# Mutations in a minibinder against a Paraburkholderia Fis family regulator

A helical surface rich in alanine and leucine poses a problem of shape: it offers few hydrogen-bonding partners, and its short side chains leave little to grip. The site studied here, on a Fis family transcriptional regulator from Paraburkholderia, is such a surface, with some polar and charged groups interspersed. The binder has 85 residues.

Target sequence, possibly a single domain: MLLPLPAATVRALSLESHTALAAVIAGHATAPVVNRLFKTLYLTWFLQQGMGELPETEAFRSAEAALMLCSRCVREGREWRLAEAGRVALCHILALNDHLLACAPAHCHAEATRRLRKLATSRALGASSDLP

Starting binder: MLLEQIVKLIEKIKSPEIAKNILSLLEDLFKNNGFFALGGDDDDEDDEEFLKFLKDNFPDKKEREEFEKDLRELNKKFEEYFKDQ

Co-folded model of the target and the binder:
Amino acid sequence: MLLPLPAATVRALSLESHTALAAVIAGHATAPVVNRLFKTLYLTWFLQQGMGELPETEAFRSAEAALMLCSRCVREGREWRLAEAGRVALCHILALNDHLLACAPAHCHAEATRRLRKLATSRALGASSDLP
Amino acid sequence: MLLEQIVKLIEKIKSPEIAKNILSLLEDLFKNNGFFALGGDDDDEDDEEFLKFLKDNFPDKKEREEFEKDLRELNKKFEEYFKDQ
Repeated sequence: MLLPLPAATVRALSLESHTALAAVIAGHATAPVVNRLFKTLYLTWFLQQGMGELPETEAFRSAEAALMLCSRCVREGREWRLAEAGRVALCHILALNDHLLACAPAHCHAEATRRLRKLATSRALGASSDLP
Repeated sequence: MLLEQIVKLIEKIKSPEIAKNILSLLEDLFKNNGFFALGGDDDDEDDEEFLKFLKDNFPDKKEREEFEKDLRELNKKFEEYFKDQ
């Protein structure tokens, strides 16, 4: 299946990710908001691999570290501000995600989504040695 | 930029409740491709619901007008961002 995602689907996914990041930047992070950004982060990683693109490892690791810190602060009820390095990394990931979504054949997105679901299940069962 | 325009909508909101309501509004609009319909749909009942949302979350008329202006600007940025896919 070589057909790309519908444009409306790409736009909706992109806006959900941008809105979530805007909430974090503005100081309104919540657990659902941070969780959406984690989904975007890992979906981007899996899409990049599935499309044979060179990995953006530094940006990915920086974005992941920022989200992990944000998630801890949200859980603990601590005030927290996204550092500039995390903001830059997350903005880069969102731009990469937009590019990949616009180019991805539907089967690549489906496979990336399957891998994301498998990852989430693995973490839920406590077998998440491939994530911190 | 699209991200900066969304930040502009919510960066000055200090109430977590109002910020949550705005984020919920944006999510509903995104799911229904509703940004194009927000200012162009003349259904009176939809307009009343939006006006009620504005009055409930922005009691001050000047703040409501500023939010409406920023939301329309966001719609323009949304259209520009995705126009040349």

All structures and effects on binding come from computation, and none is measured. Each mutant is compared with the template, the best design up to that point. Mutations are always in the binder.

## E11->K

Computed binding goes down sharply with E11->K, and the template is kept. Binder E11, in helix 1, only grazes target A26, and the mutant cannot be placed with confidence. So marginal a contact does not explain the effect of this charge reversal.

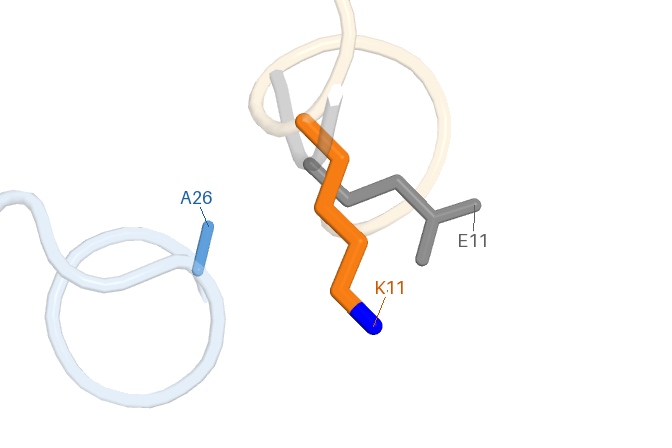
E11->K beside target A26, with the old side chain in gray, the new one in orange and target residues in blue. Here and below, any dashes link polar atoms that lie close in one sampled model; only those that persist from model to model count as bonds in the text.

## I10->L

I10->L is expected to enhance affinity and enters the template. Binder I10, in helix 1, lies against target A22, A23 and A26, and its backbone hydrogen-bonds to target H28. Leucine keeps all of this except the A26 contact. No new contact explains the gain, though moving the branch away from the backbone may suit both the helix and the flat alanine surface.

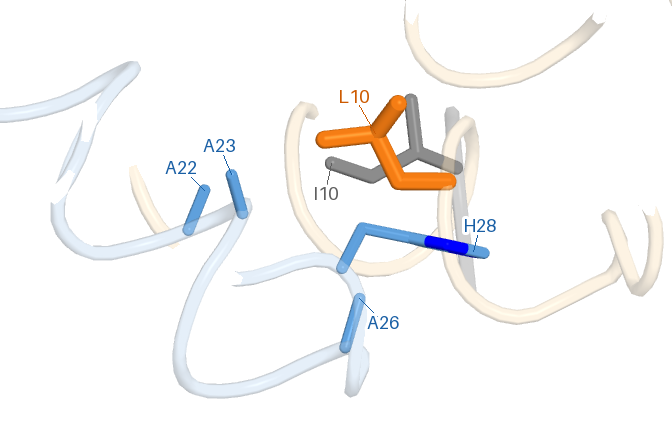
I10->L with target A22, A23, A26 and H28.

## L2->D and F82->E

With L2->D and F82->E, the design is expected to be a much weaker binder, and both are discarded. In the template, L2 brushes target L15, while F82 in helix 4 rests on target R11 and L15. The mutant has no reliable pose. Carboxylates would be poor partners for that leucine, but the two effects cannot be separated.

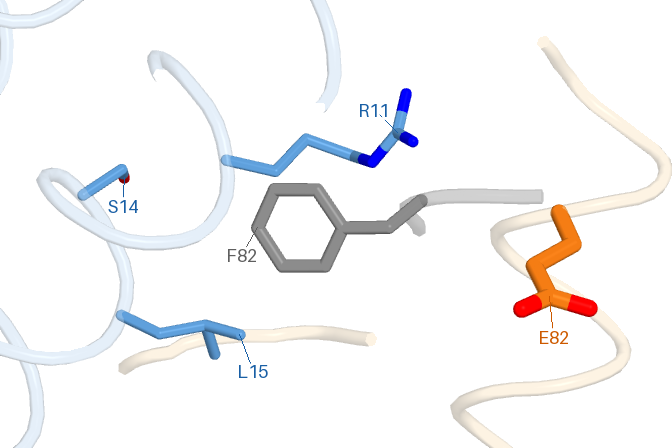
F82->E laid onto the template's pose, with target R11, S14 and L15.

## L10->S and E11->M

The pair L10->S and E11->M comes out far behind in the prediction and is dropped. Its position on the target is uncertain. Serine is probably too small and polar to replace binder L10 over target A22 and A23, although methionine at the peripheral position 11 may also contribute.

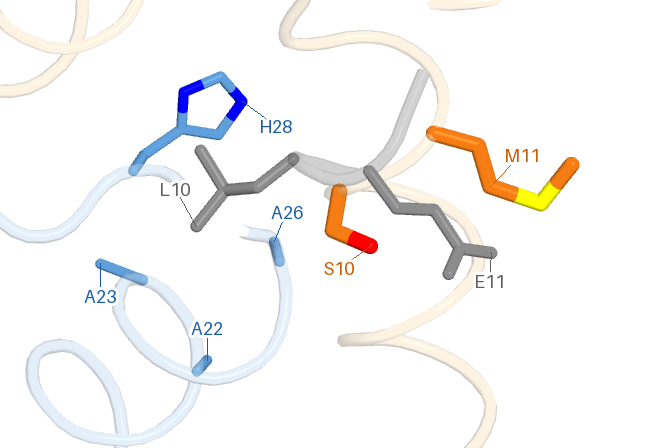
L10->S and E11->M superposed on the template's pose, with target A22, A23, A26 and H28.

## L2->E, L3->F, L10->R and A19->T

Together, L2->E, L3->F, L10->R and A19->T are expected to reduce affinity greatly, so the template stands. Binder L2 skims target L15, L3 sits against target H18, L21, A22 and I25, L10 covers the alanines, and A19 meets target H28. No dependable pose remains. Placing arginine over the alanines is a plausible cause, but no single mutation is isolated.

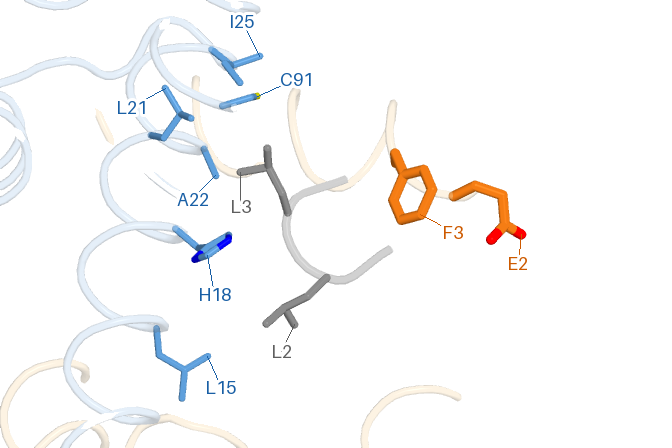
L3->F and L2->E laid onto the template's pose, with target L15, H18, L21, A22, I25 and C91.

## L3->I

L3->I leaves computed binding essentially unchanged and is not adopted. Isoleucine still meets target H18, L21 and A22 but no longer reaches I25, and binder F30 loses contact with target T19. This helix 1 position apparently tolerates some reshaping of its nonpolar side chain.

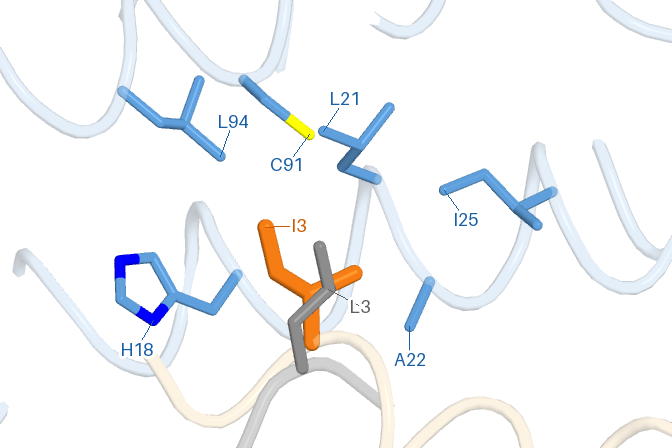
L3->I with target H18, L21, A22, I25, C91 and L94.

## R72->K

The R72->K mutant draws level in the prediction, and the template retains arginine. Neither side chain at this helix 4 position makes lasting contact with the target, and the charge is conserved. Elsewhere, binder E27 approaches the like-charged target E16 and binder F30 leaves target T19, with no evident net cost.

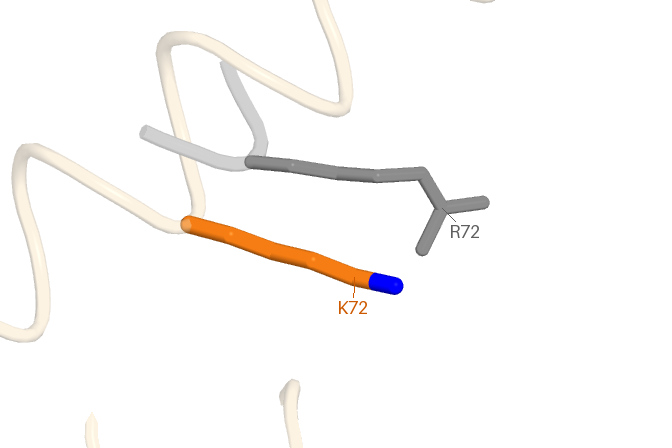
R72->K, with no target residue near enough to be drawn.

## L23->F

Computed binding goes down with L23->F, which is rejected. Binder L23, in helix 2, rests on target A23, and phenylalanine extends this contact to target H28 and V33. The F30 contact with target T19 disappears, but it also does so in the two neutral mutants. The ring may be too bulky here, since touching more of the target need not mean fitting it better.

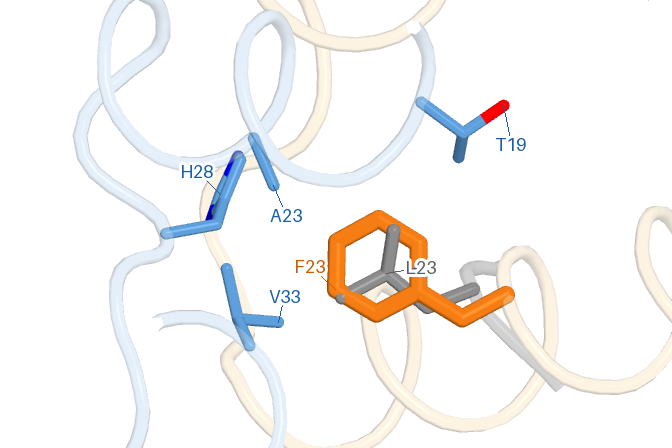
L23->F with target T19, A23, H28 and V33.

## L26->E

L26->E is expected to reduce affinity severely and is not kept. Binder L26, in helix 2, lies against target T19, whereas the mutant finds no convincing pose. Glutamate would probably have to shed water without gaining a countercharge, and it may also disturb the binder's own packing.

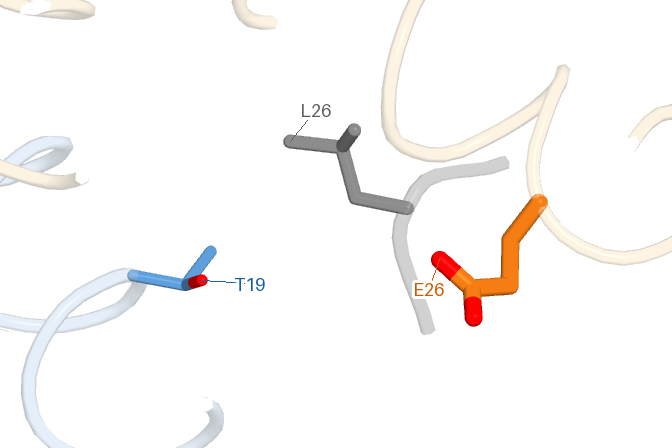
L26->E superposed on the template's pose, with target T19.

## A19->H and F30->I

Combining A19->H and F30->I puts the design far behind in the prediction, and the template is unchanged. Both lie in helix 2, where A19 meets target H28 and F30 covers target L15 and T19. The mutant's pose is unresolved. Histidine could crowd H28, or isoleucine could fall short of the surface that the ring covers.

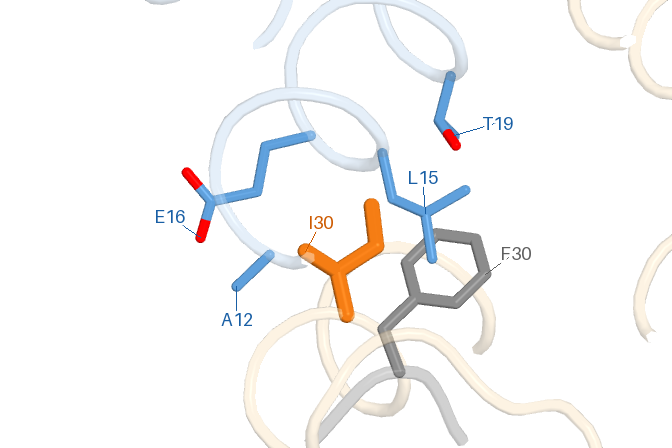
F30->I with target A12, L15, E16 and T19.

## V7->K

The V7->K mutant is expected to be a far weaker binder and is set aside. Binder V7, in helix 1, fits against target A22 and I25, and with lysine no trustworthy pose emerges. These nonpolar partners offer nothing to an ammonium group, which suggests that the position needs a compact, uncharged side chain.

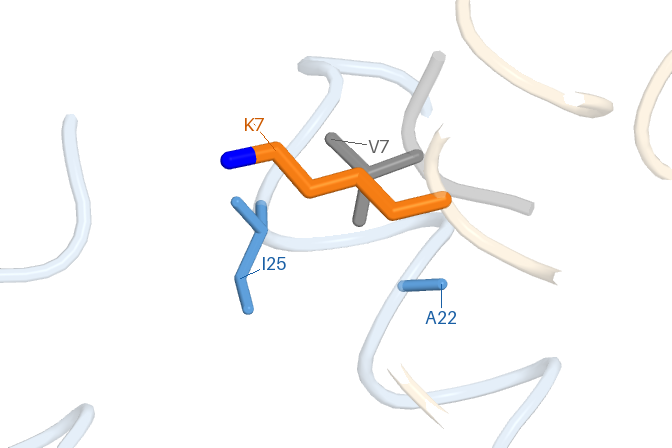
V7->K with target A22 and I25.

## V7->I, L10->I, S15->D and Y81->K

Computed binding goes down steeply with V7->I, L10->I, S15->D and Y81->K, and none is retained. Binder V7 and L10 cover the target's A22 region, while S15 and Y81 have no persistent target contact in this template. The mutant cannot be positioned reliably. L10->I undoes an earlier predicted gain, but the other mutations may share responsibility.

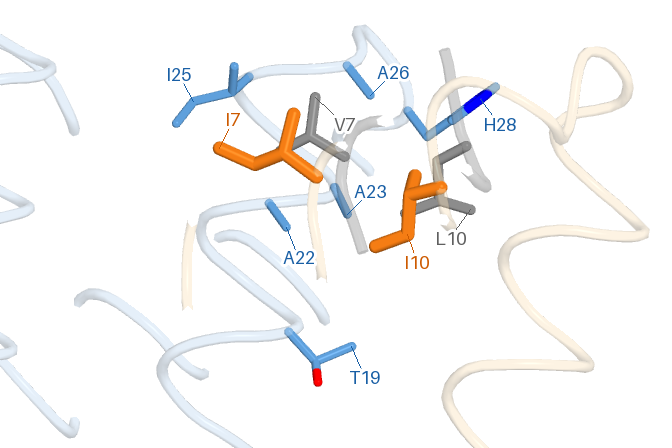
L10->I and V7->I laid onto the template's pose, with target T19, A22, A23, I25, A26 and H28.

## L3->Y and F78->Y

L3->Y with F78->Y comes out ahead in the prediction and becomes the template. Binder Y3 keeps leucine's contacts with target H18, L21 and I25, gives up A22 and reaches C91. It also hydrogen-bonds to target R87 and, through a backbone interaction, to H18. In helix 4, Y78 retains phenylalanine's contact with target L15 and now both lies against and hydrogen-bonds to target R11. Binder M1 also settles onto target H18, C91 and L94.

Tyrosine plausibly suits places where nonpolar surface borders an arginine, since it offers both a ring and a hydroxyl. Neither mutation can be credited alone.

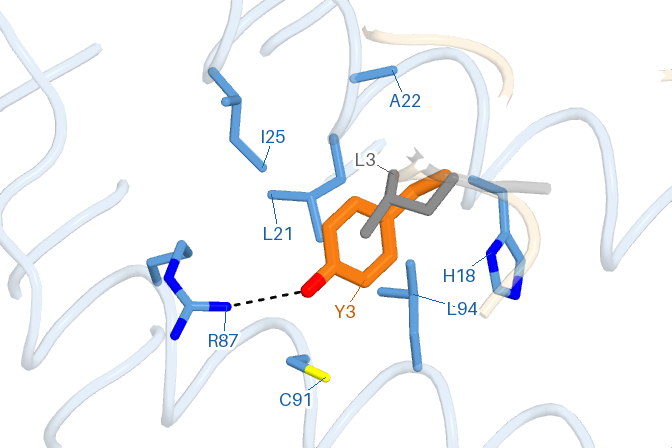
L3->Y with target H18, L21, A22, I25, R87, C91 and L94.

## F82->K

F82->K is expected to reduce affinity greatly, so phenylalanine stays. Its ring spans target R11, S14 and L15, whereas lysine touches only R11. Binder Y81 gains a hydrogen bond to target S14, but Y78 loses its bond to target R11, and binder M1 and I6 lose contact with target C91 and H18, respectively. Replacing a broad ring with a positive charge beside arginine probably unsettles the wider interface.

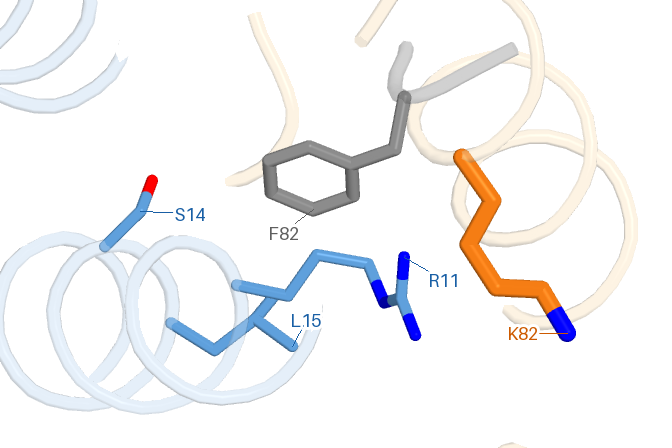
F82->K with target R11, S14 and L15.

## I6->L and Q85->A

The mutant carrying I6->L and Q85->A is expected to be a weaker binder and is not taken forward. Binder I6, in helix 1, contacts target H18, T19 and A22, and leucine misses A22. Terminal Q85 only skims target V10 and A102, and alanine holds neither. The lost A22 contact is the likelier cause, although it is not tested separately.

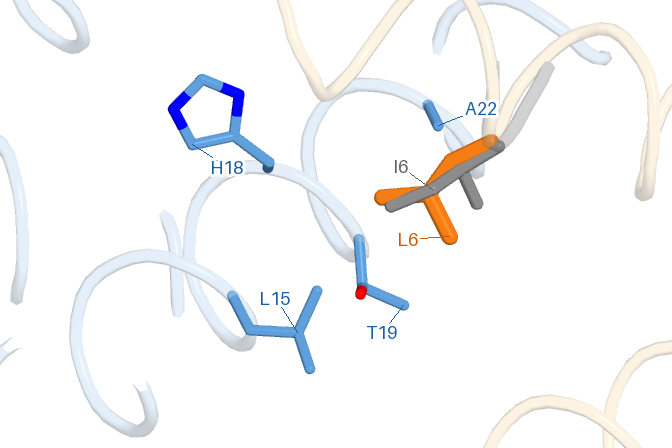
I6->L with target L15, H18, T19 and A22.

## E11->K, L23->I, L26->I and E27->N

Computed binding goes up with E11->K, L23->I, L26->I and E27->N, and all are carried forward. Binder K11, like the glutamate before it, only grazes target A26. In helix 2, I23 adds target T19 to its A23 contact, I26 trades a faint touch on T19 for packing against target L15, and N27 meets T19 where glutamate has no stable partner. Binder F30 gains target A12 and Y81 gains target H18, while Y78 loses its hydrogen bond to target R11 and F82 leaves L15.

A better seating of helix 2 may account for the improvement, though no mutation is isolated. Since E11->K alone is strongly unfavorable in the starting design's prediction, its effect appears to depend on context.

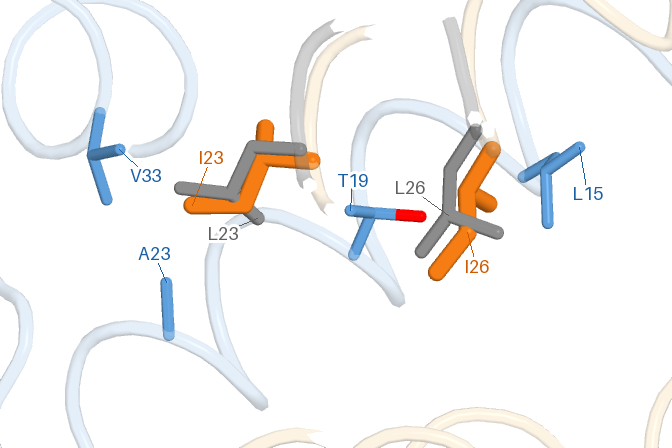
L23->I and L26->I with target L15, T19, A23 and V33.

## L2->Y, V7->I, L10->I and K11->Y

The set L2->Y, V7->I, L10->I and K11->Y falls far behind in the prediction and is discarded. In the template, L2 lies on target H18, V7 and L10 cover target A22 and its neighbors, and K11 brushes target A26. No credible pose is found. V7->I and L10->I also occur together in an earlier unfavorable mutant, so they may crowd helix 1, but other mutations accompany them both times.

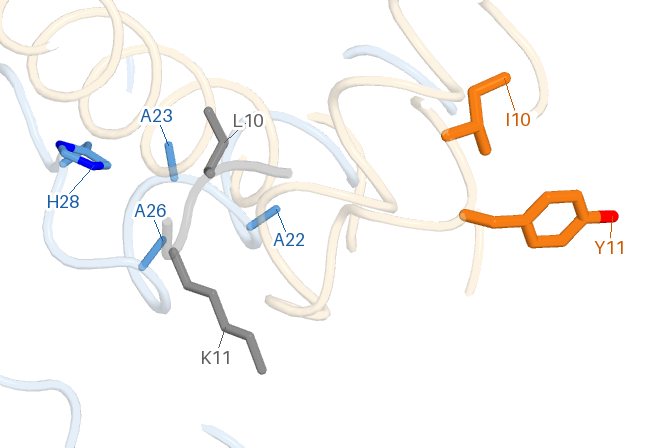
K11->Y and L10->I superposed on the template's pose, with target A22, A23, A26 and H28.

## The resulting design

The best design overall carries L3->Y, I10->L, E11->K, L23->I, L26->I, E27->N and F78->Y. It is expected to be a much stronger binder than the starting design, and its interface is modelled with confidence.

Final binder: MLYEQIVKLLKKIKSPEIAKNIISLINDLFKNNGFFALGGDDDDEDDEEFLKFLKDNFPDKKEREEFEKDLRELNKKYEEYFKDQ

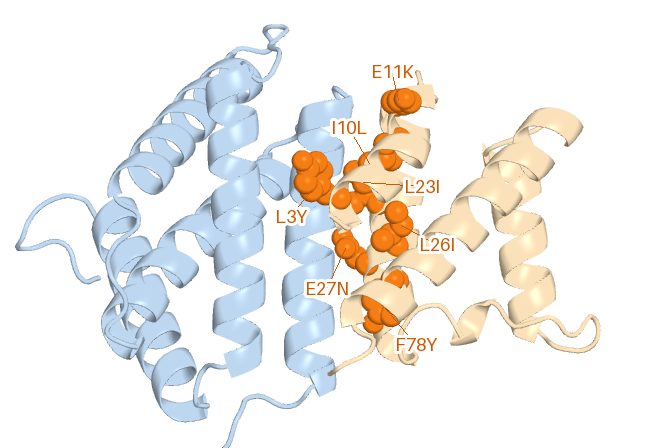
The final complex, with the target in pale blue, the binder in pale orange and side chains that differ from the start as orange spheres.

## What the target wants from a binder

The predictions favor a closely fitted, largely nonpolar face. On binder helix 1, I6, V7 and L10 cover the target from H18 to I25, with leucine preferred to isoleucine at position 10. Position 3 accepts aliphatic side chains, but the best design has tyrosine reaching target C91, with M1 lying nearby on target L94 and A95. Target H28 rests against the small binder A19 and makes backbone hydrogen bonds with binder L10 and I13.

On helix 2, the favored combination places isoleucines at 23 and 26 and a neutral N27 over target L15, T19 and A23. Aromatic rings at binder positions 30, 78 and 82 cover the target from R11 to L15, and binder Y81 hydrogen-bonds to target D98.

The predictions argue against charges at binder positions 7, 26 and 82 and a bulky ring at 23. Less directly, they disfavor polar side chains at 10 and paired isoleucines at 7 and 10. Overall, they favor matching the shape of the target's nonpolar surface and keeping charged groups off it.